User: The target is a DUF6362 domain-containing protein from Alphaproteobacteria: MTNTPYTPDLVKARLVEAADTLRRLPSARIRAKLTAWPDVVQSAATAYGYEAAQTRPAAPSPEAISRMDETLGWLFWVENDGRRLLWARALGVPWRRLEDIDGRSHVTLKKLHDRLLGDIAQRLAGLPAAMH

The starting design is a 91-residue minibinder: SEILDLIREALDKLLEVLENHPEFKEVVEEFKEDVKNSKDPVKTLRKFKRLGFYLFFELGDEEVEDKVFKIVQELLKKVEEEAEKLAEEKQ

Modelled complex:
């Protein structure tokens, strides 16, 4: 078997992987350019600060970073409300929390989420590998 | 290259929509300087996608985020069209 097809489940797994890789990046590359601001924006882990500061994981490999960059680009194929939904789920935000934030039921949100994963998978199946 | 020209065009549009966000405008201007010396369109496009992601999730201004999304989406669409054109010419 020469190629693994892009399925909605694969897209979901890649988004979760990308979120994990992002959390492991040093915050500094783009955030260092923000240090001149009076209010430095912190990640959720840094905002809660206490345990994350003690247990920060090792930096991800260049290969993991490349996979993350590819996957994050896929989010720009999706409409704004759907893009935020996909990313929140990739970060592990529970459906009940998303109901509170968004206002739509988790059934509606899950249906939208699953459709958007399918849309991304379909787009990937139609593109040459160099464009992923 | 065509891809680098498209990226430069998209960066100019980003600077326009970021006029009320000088901290983010400065980040885009620094990237624009980096693009001037670039000889690797694929690597530059990858960095541009990361910049677009950063802007979308860190700005905190939903109206400007929507404009950023549209600019990046339009660039990626033009890049797809350019890549398809090149693939057809090689067949």

How does it sit on the target?

Expert: It uses its third and fourth helices. On helix 3, binder F53 and F57 rest against target L75 and W87, while binder R50 forms a salt bridge with target D69. On helix 4, binder F69, V72 and L76 gather around target F76, and glutamates pair with target R84 and R123. All structures and binding changes here are computed, not measured. Each mutant is compared with the baseline, the best design so far.

User: Is predicted binding stronger or weaker with Y54F and E58I?

Expert: Weaker. Binder Y54, against target L34, loses its hydroxyl, and binder E58, grazing target V41, loses its charge. The mutant cannot be placed reliably, so contacts do not explain the loss.

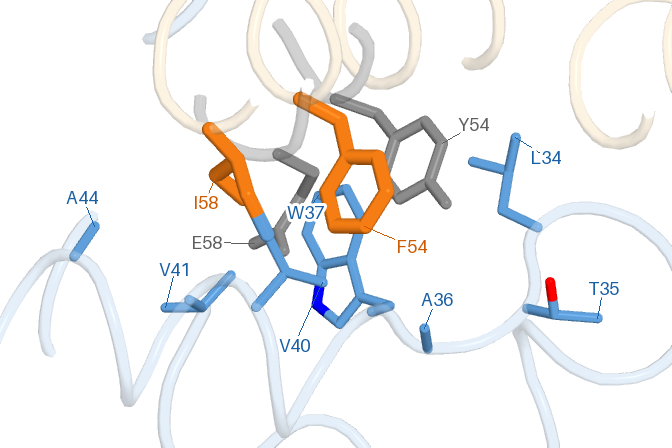
Y54F and E58I near target L34 and V41, with old side chains gray, new ones orange and target residues blue. Throughout, dashed lines are the polar contacts of just the one model drawn; the text follows the consensus of the predictions, so the two can differ.

User: Do E58M and D66H enhance binding?

Expert: No, predicted binding is diminished, and the docking is uncertain. Binder D66 normally hydrogen-bonds to target N80, which histidine may do less well, though removing the charge at binder E58 could also matter.

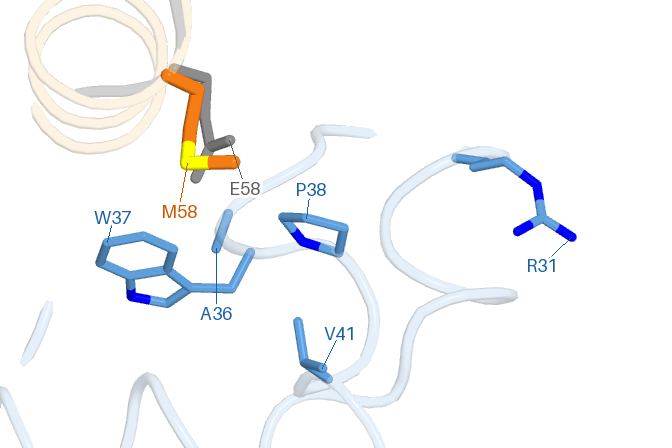
E58M beside target R31, W37 and V41.

User: True or false: V27E with K49Q would boost affinity.

Expert: False; predicted affinity stays level. From positions with little previous contact, binder E27 pairs with target R29 and binder Q49 hydrogen-bonds to the backbone of target D69. Binder F69 loses touch with target V78, perhaps offsetting those gains.

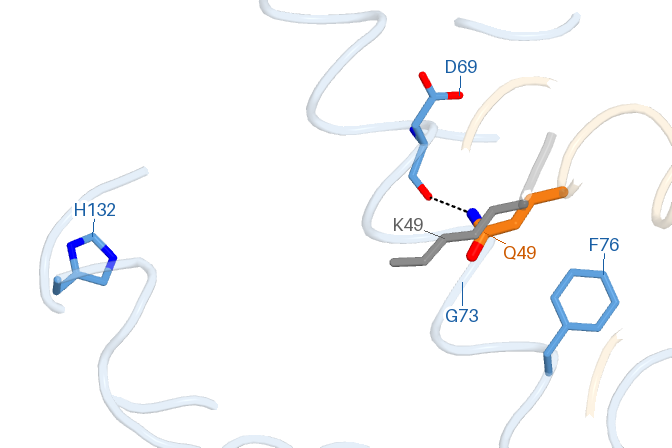
K49Q near target D69, G73 and F76.

User: Would E30K and E84A make it bind any differently?

Expert: No, essentially no differently in the prediction. Binder position 30, previously free, now meets target K33, where like charges may cancel the benefit of packing. E84A gives up only a glancing contact with target M131.

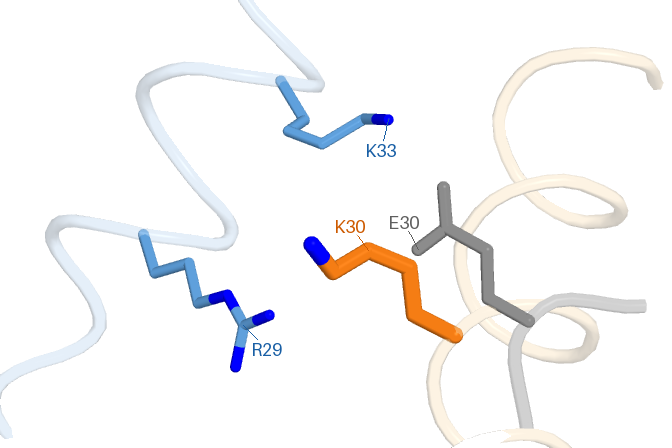
E30K with target R29 and K33.

User: Stronger or weaker with F57M, F69L and L76Y?

Expert: Weaker, as modelled. In the baseline, binder F57 lies on target L75 and W87, and binder F69 and L76 flank target F76. Reshaping all three may spoil the hydrophobic fit, but there is no trustworthy structure to show how.

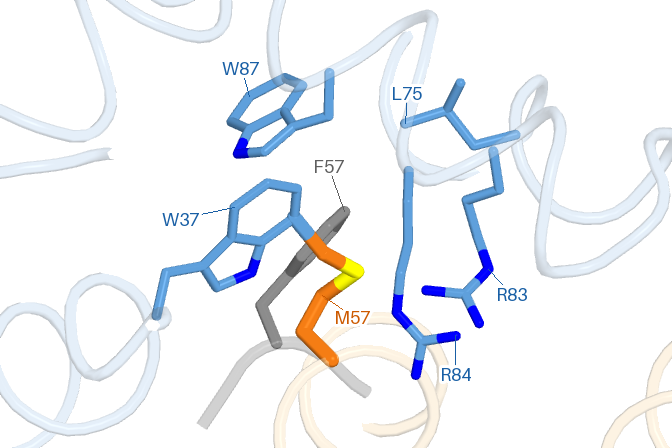
F57M among target L75, R83 and W87.

User: Is binding enhanced by E23L, F53I and D66L?

Expert: No, it is predicted to diminish, with no clear binding position. Binder E23 has no regular partner, so likelier causes are losing the F53 ring against target L72, L75 and W87, or the D66 hydrogen bond to target N80.

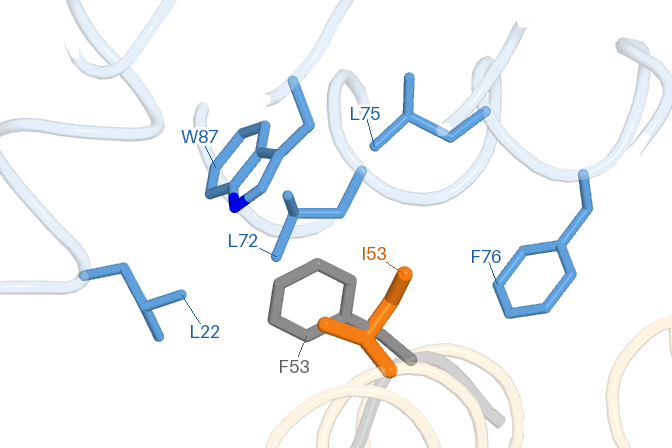
F53I facing target L72, L75 and W87.

User: True or false: R46N with V79F would raise affinity.

Expert: False; computed affinity holds steady. Binder N46 still touches target D69, and the larger F79 turns a faint contact with target M131 into packing. Contacts appear elsewhere too, including a salt bridge from binder E30 to target R29, leaving the flat result unexplained.

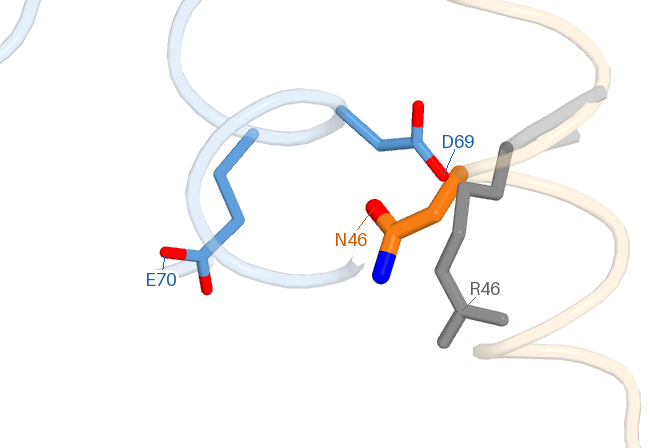
R46N beside target D69 and E70.

User: Would V79F make a difference paired with F24Y?

Expert: Essentially none is predicted. Binder position 24 stays clear of the target with either ring. F79 again settles against target M131, suggesting that extra packing there adds little.

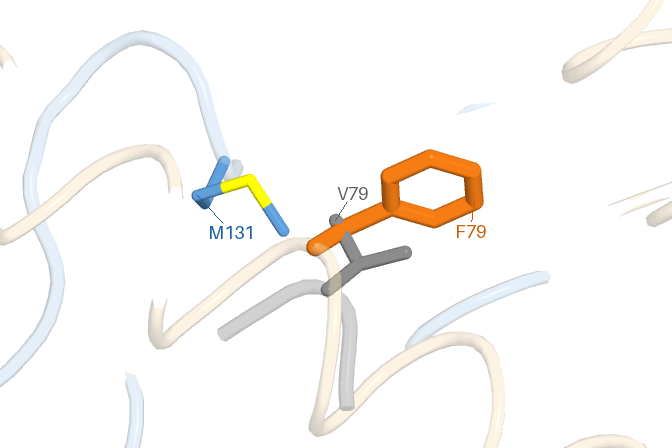
V79F next to target M131.

User: Which word fits binding with K47E and Q73L, stronger or weaker?

Expert: Weaker, by prediction. Binder K47 has no lasting target contact, and Q73 only brushes target F76 and W77. With no dependable placement for the mutant, the cause is unclear.

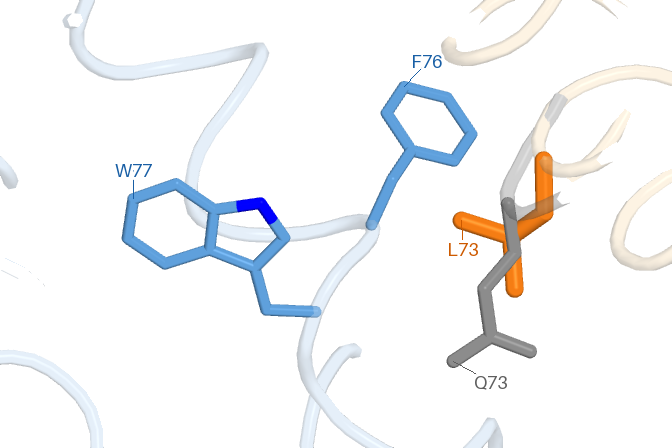
Q73L near target F76 and W77.

User: Does the Y54K, F57E mutant enhance binding?

Expert: Yes, modelled binding is enhanced, and this becomes the baseline. Binder position 57 trades packing on target L75 and W87 for a salt bridge with target R83, while position 54 moves from target L34 to I30. The binder shifts, bringing its F24 and V27 onto target I30 and its E58 onto target R29. An acid plausibly suits the nearby arginine, but neither replacement is tested alone.

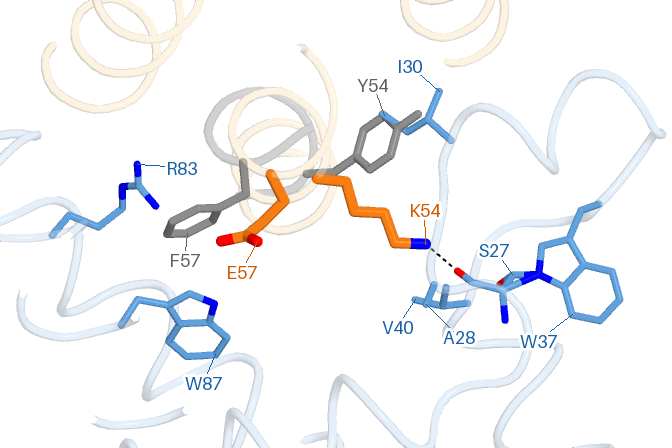
Y54K and F57E with target I30, R83 and W87.

User: True or false: F56R with F69Y would boost affinity.

Expert: False; predicted affinity falls sharply, and no reliable complex emerges. Both binder phenylalanines lie against target F76 and R83 in the baseline. The new arginine may repel target R83, and the tyrosine hydroxyl may be hard to bury.

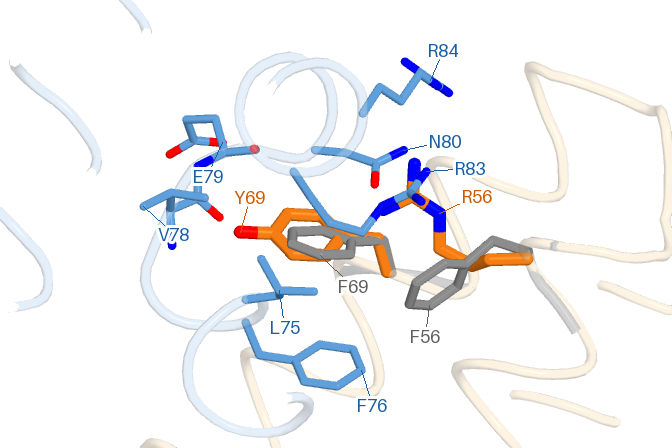
F56R and F69Y laid onto the earlier design's pose, near target F76 and R83.

User: Would E30D, E62P and F69L change binding?

Expert: Yes, the mutant is expected to bind more weakly. Binder position 30 remains free, but P62 loses the salt bridge to target R84, and L69 keeps target F76 and R83 while dropping E79 and N80. The binder moves, gaining some packing but breaking its E58 hydrogen bonds to the backbone of target I30 and R31. Any of these losses could contribute.

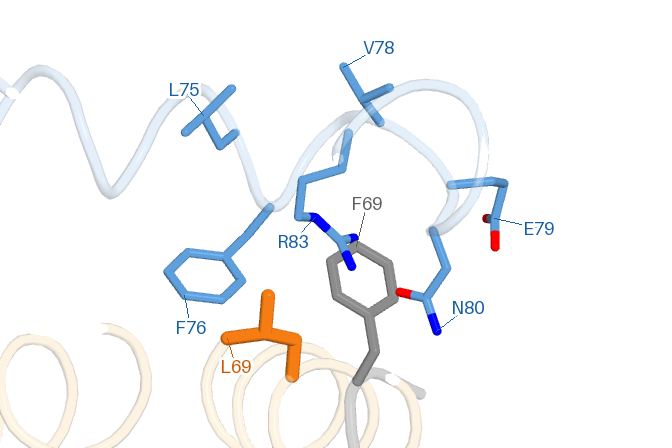
F69L among target F76, E79, N80 and R83.

User: Stronger or weaker with F53R and Q73F?

Expert: Far weaker in the prediction, without a credible docking. F53R puts a charge where the ring meets hydrophobic target L72, L75 and W87. Q73F removes an amide that, in this baseline, hydrogen-bonds to the backbone of target F76 and V78. Both look chemically mismatched.

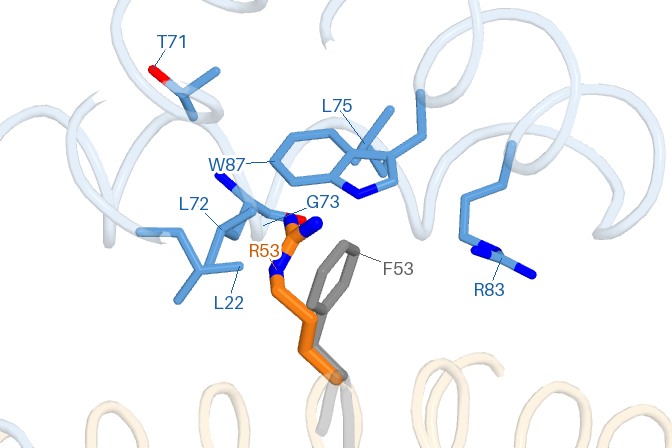
F53R laid onto the earlier design's pose, facing target L72, L75 and W87.

User: Is binding enhanced by R50M, F56Y and E65D?

Expert: No, computed binding is greatly diminished, and the placement is unresolved. Methionine cannot keep binder R50's salt bridge to target D69. The shorter D65 may struggle to reach target R83 and R84, and Y56 adds a hydroxyl near target F76. Their effects cannot be separated.

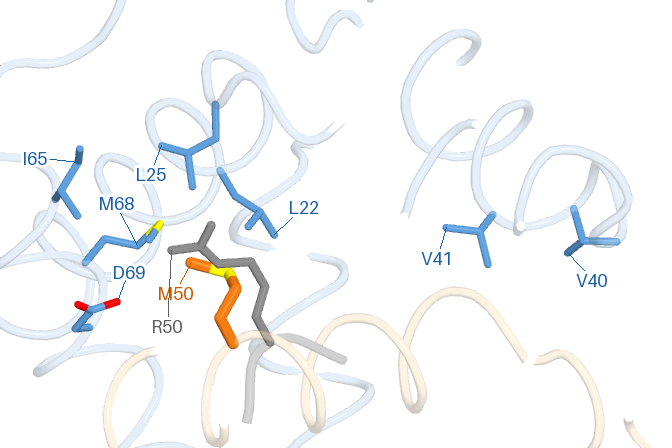
R50M near target L25, M68 and D69.

User: True or false: F48L, K54V and Q73K would raise affinity.

Expert: True, predicted affinity goes up, and all three enter the baseline. Binder position 54 moves from target I30 to W37, a reasonable partner for nonpolar valine. Binder K73 keeps the hydrogen bonds to the backbone of target F76 and V78 and adds packing against F76. Binder position 48 stays out of contact, while a shift lets R46 pair with target D69. The credit may be shared.

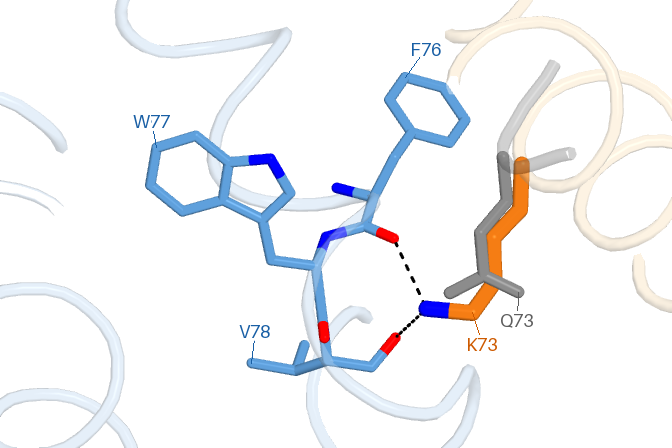
Q73K beside target F76, W77 and V78.

User: Would V54K with K70N bind any differently?

Expert: Yes, more weakly, as modelled. Binder K54 gives up valine's contact with target W37 and only skims target L25, S27 and I30. Previously free position 70 gains a hydrogen bond to target N80, but the binder shifts and its R46 salt bridge breaks. This hints that valine suits this baseline better, although K70N clouds the comparison.

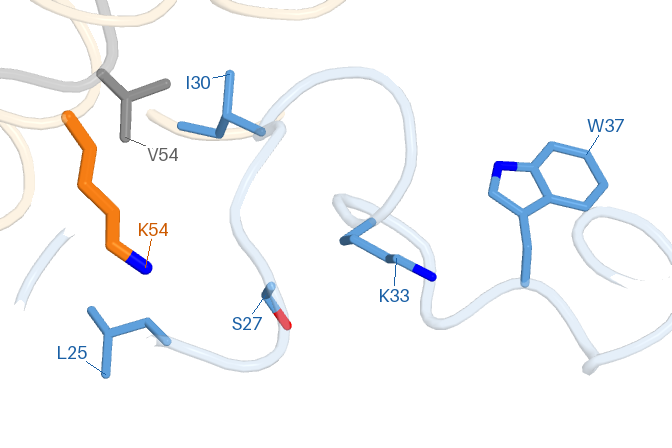
V54K with target L25, I30 and W37.

User: Pick the word for binding with K47R and E80R: stronger or weaker?

Expert: Weaker, the prediction says. Binder position 47 makes no steady contact either way. E80R turns a salt bridge with target R123 into neighboring positive charges, and the binder shifts, so repulsion is the likely cause.

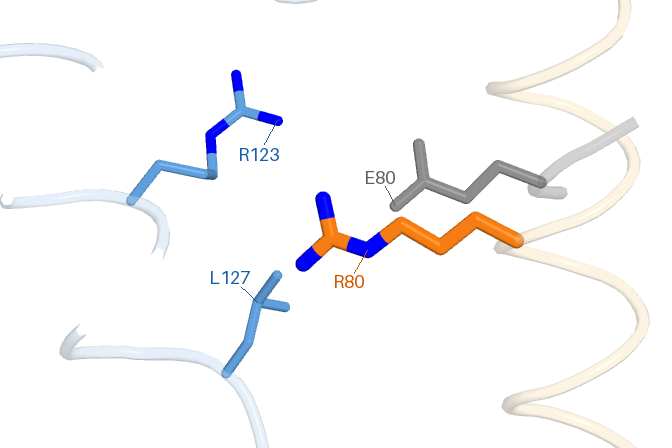
E80R near target R123 and L127.

User: Do E26K and F56V enhance binding?

Expert: Yes, predicted binding is greatly enhanced, and both join the baseline. Binder position 26 stays off the target, while V56 keeps target R83 and releases F76. The binder resettles, its F24 meeting target R31, its R50 packing against target D69 and its E57 against target T35, though R46 and E62 each lose a contact. A smaller side chain may permit this fit, but E26K could contribute indirectly.

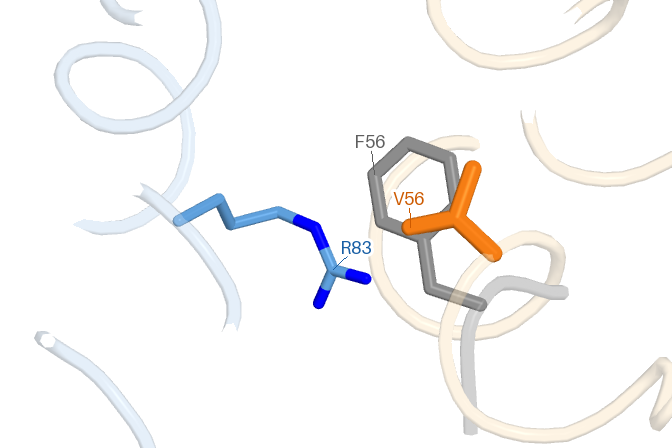
F56V beside target R83, with the old binder laid onto the new pose.

User: True or false: E23Y with F24D would boost affinity.

Expert: False; modelled affinity drops steeply. In the baseline, binder E23 and F24 lie on target I30, with F24 also on R31. Binder Y23 finds no partner, D24 merely grazes target R29, and binder V27 and V54 slip off target I30. A hydrophobic cluster around that loop seems to come apart.

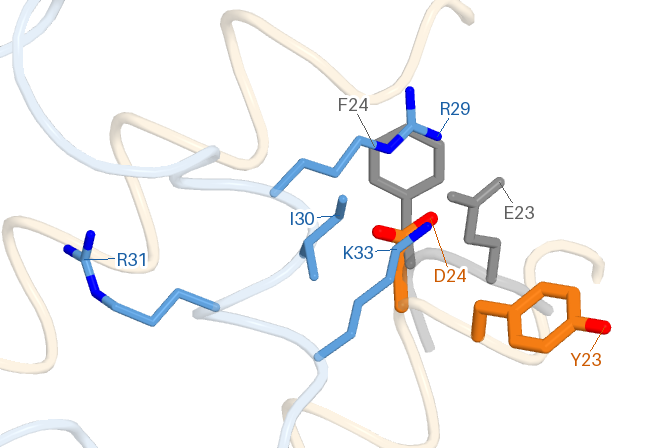
E23Y and F24D near target R29, I30 and R31.

User: Which design is best overall?

Expert: The one carrying E26K, F48L, Y54V, F56V, F57E and Q73K, predicted to bind far better than the start: SEILDLIREALDKLLEVLENHPEFKKVVEEFKEDVKNSKDPVKTLRKLKRLGFVLVEELGDEEVEDKVFKIVKELLKKVEEEAEKLAEEKQ

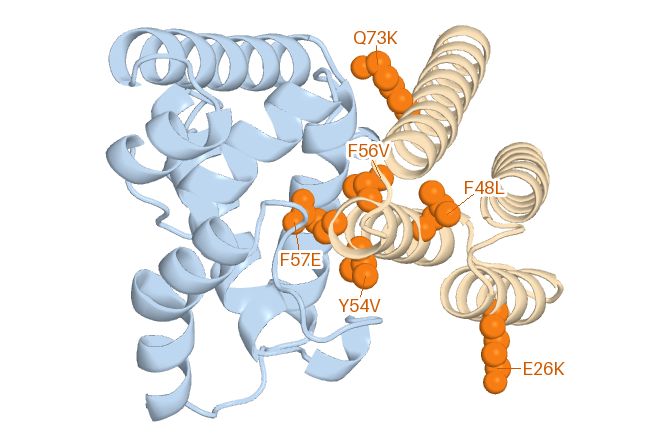
The final complex, with the target pale blue, the binder pale orange and side chains that differ from the start as orange spheres.

User: What does this target want from a binder?

Expert: The predictions favor a hydrophobic center ringed by matched charges, though grouped replacements make each preference an inference. They favor phenylalanine at binder 53, against target L72, L75 and W87, and at binder 69, joining V72 and L76 around target F76. Nonpolar binder F24, V27 and V54 cover target I30, and small valine appears to suit position 56.

Around these, the favored binder-to-target pairs are R50 with D69, E57 with R83, E65 and D66 with R84, and E80 with R123. Binder E58 and K73 supply hydrogen bonds to the target's backbone.

The predictions argue against charge at binder 24 or 53, arginine or tyrosine at 56, hydrophobic replacements at 58, 66 or 73, and removing or reversing the charges at 50 and 80.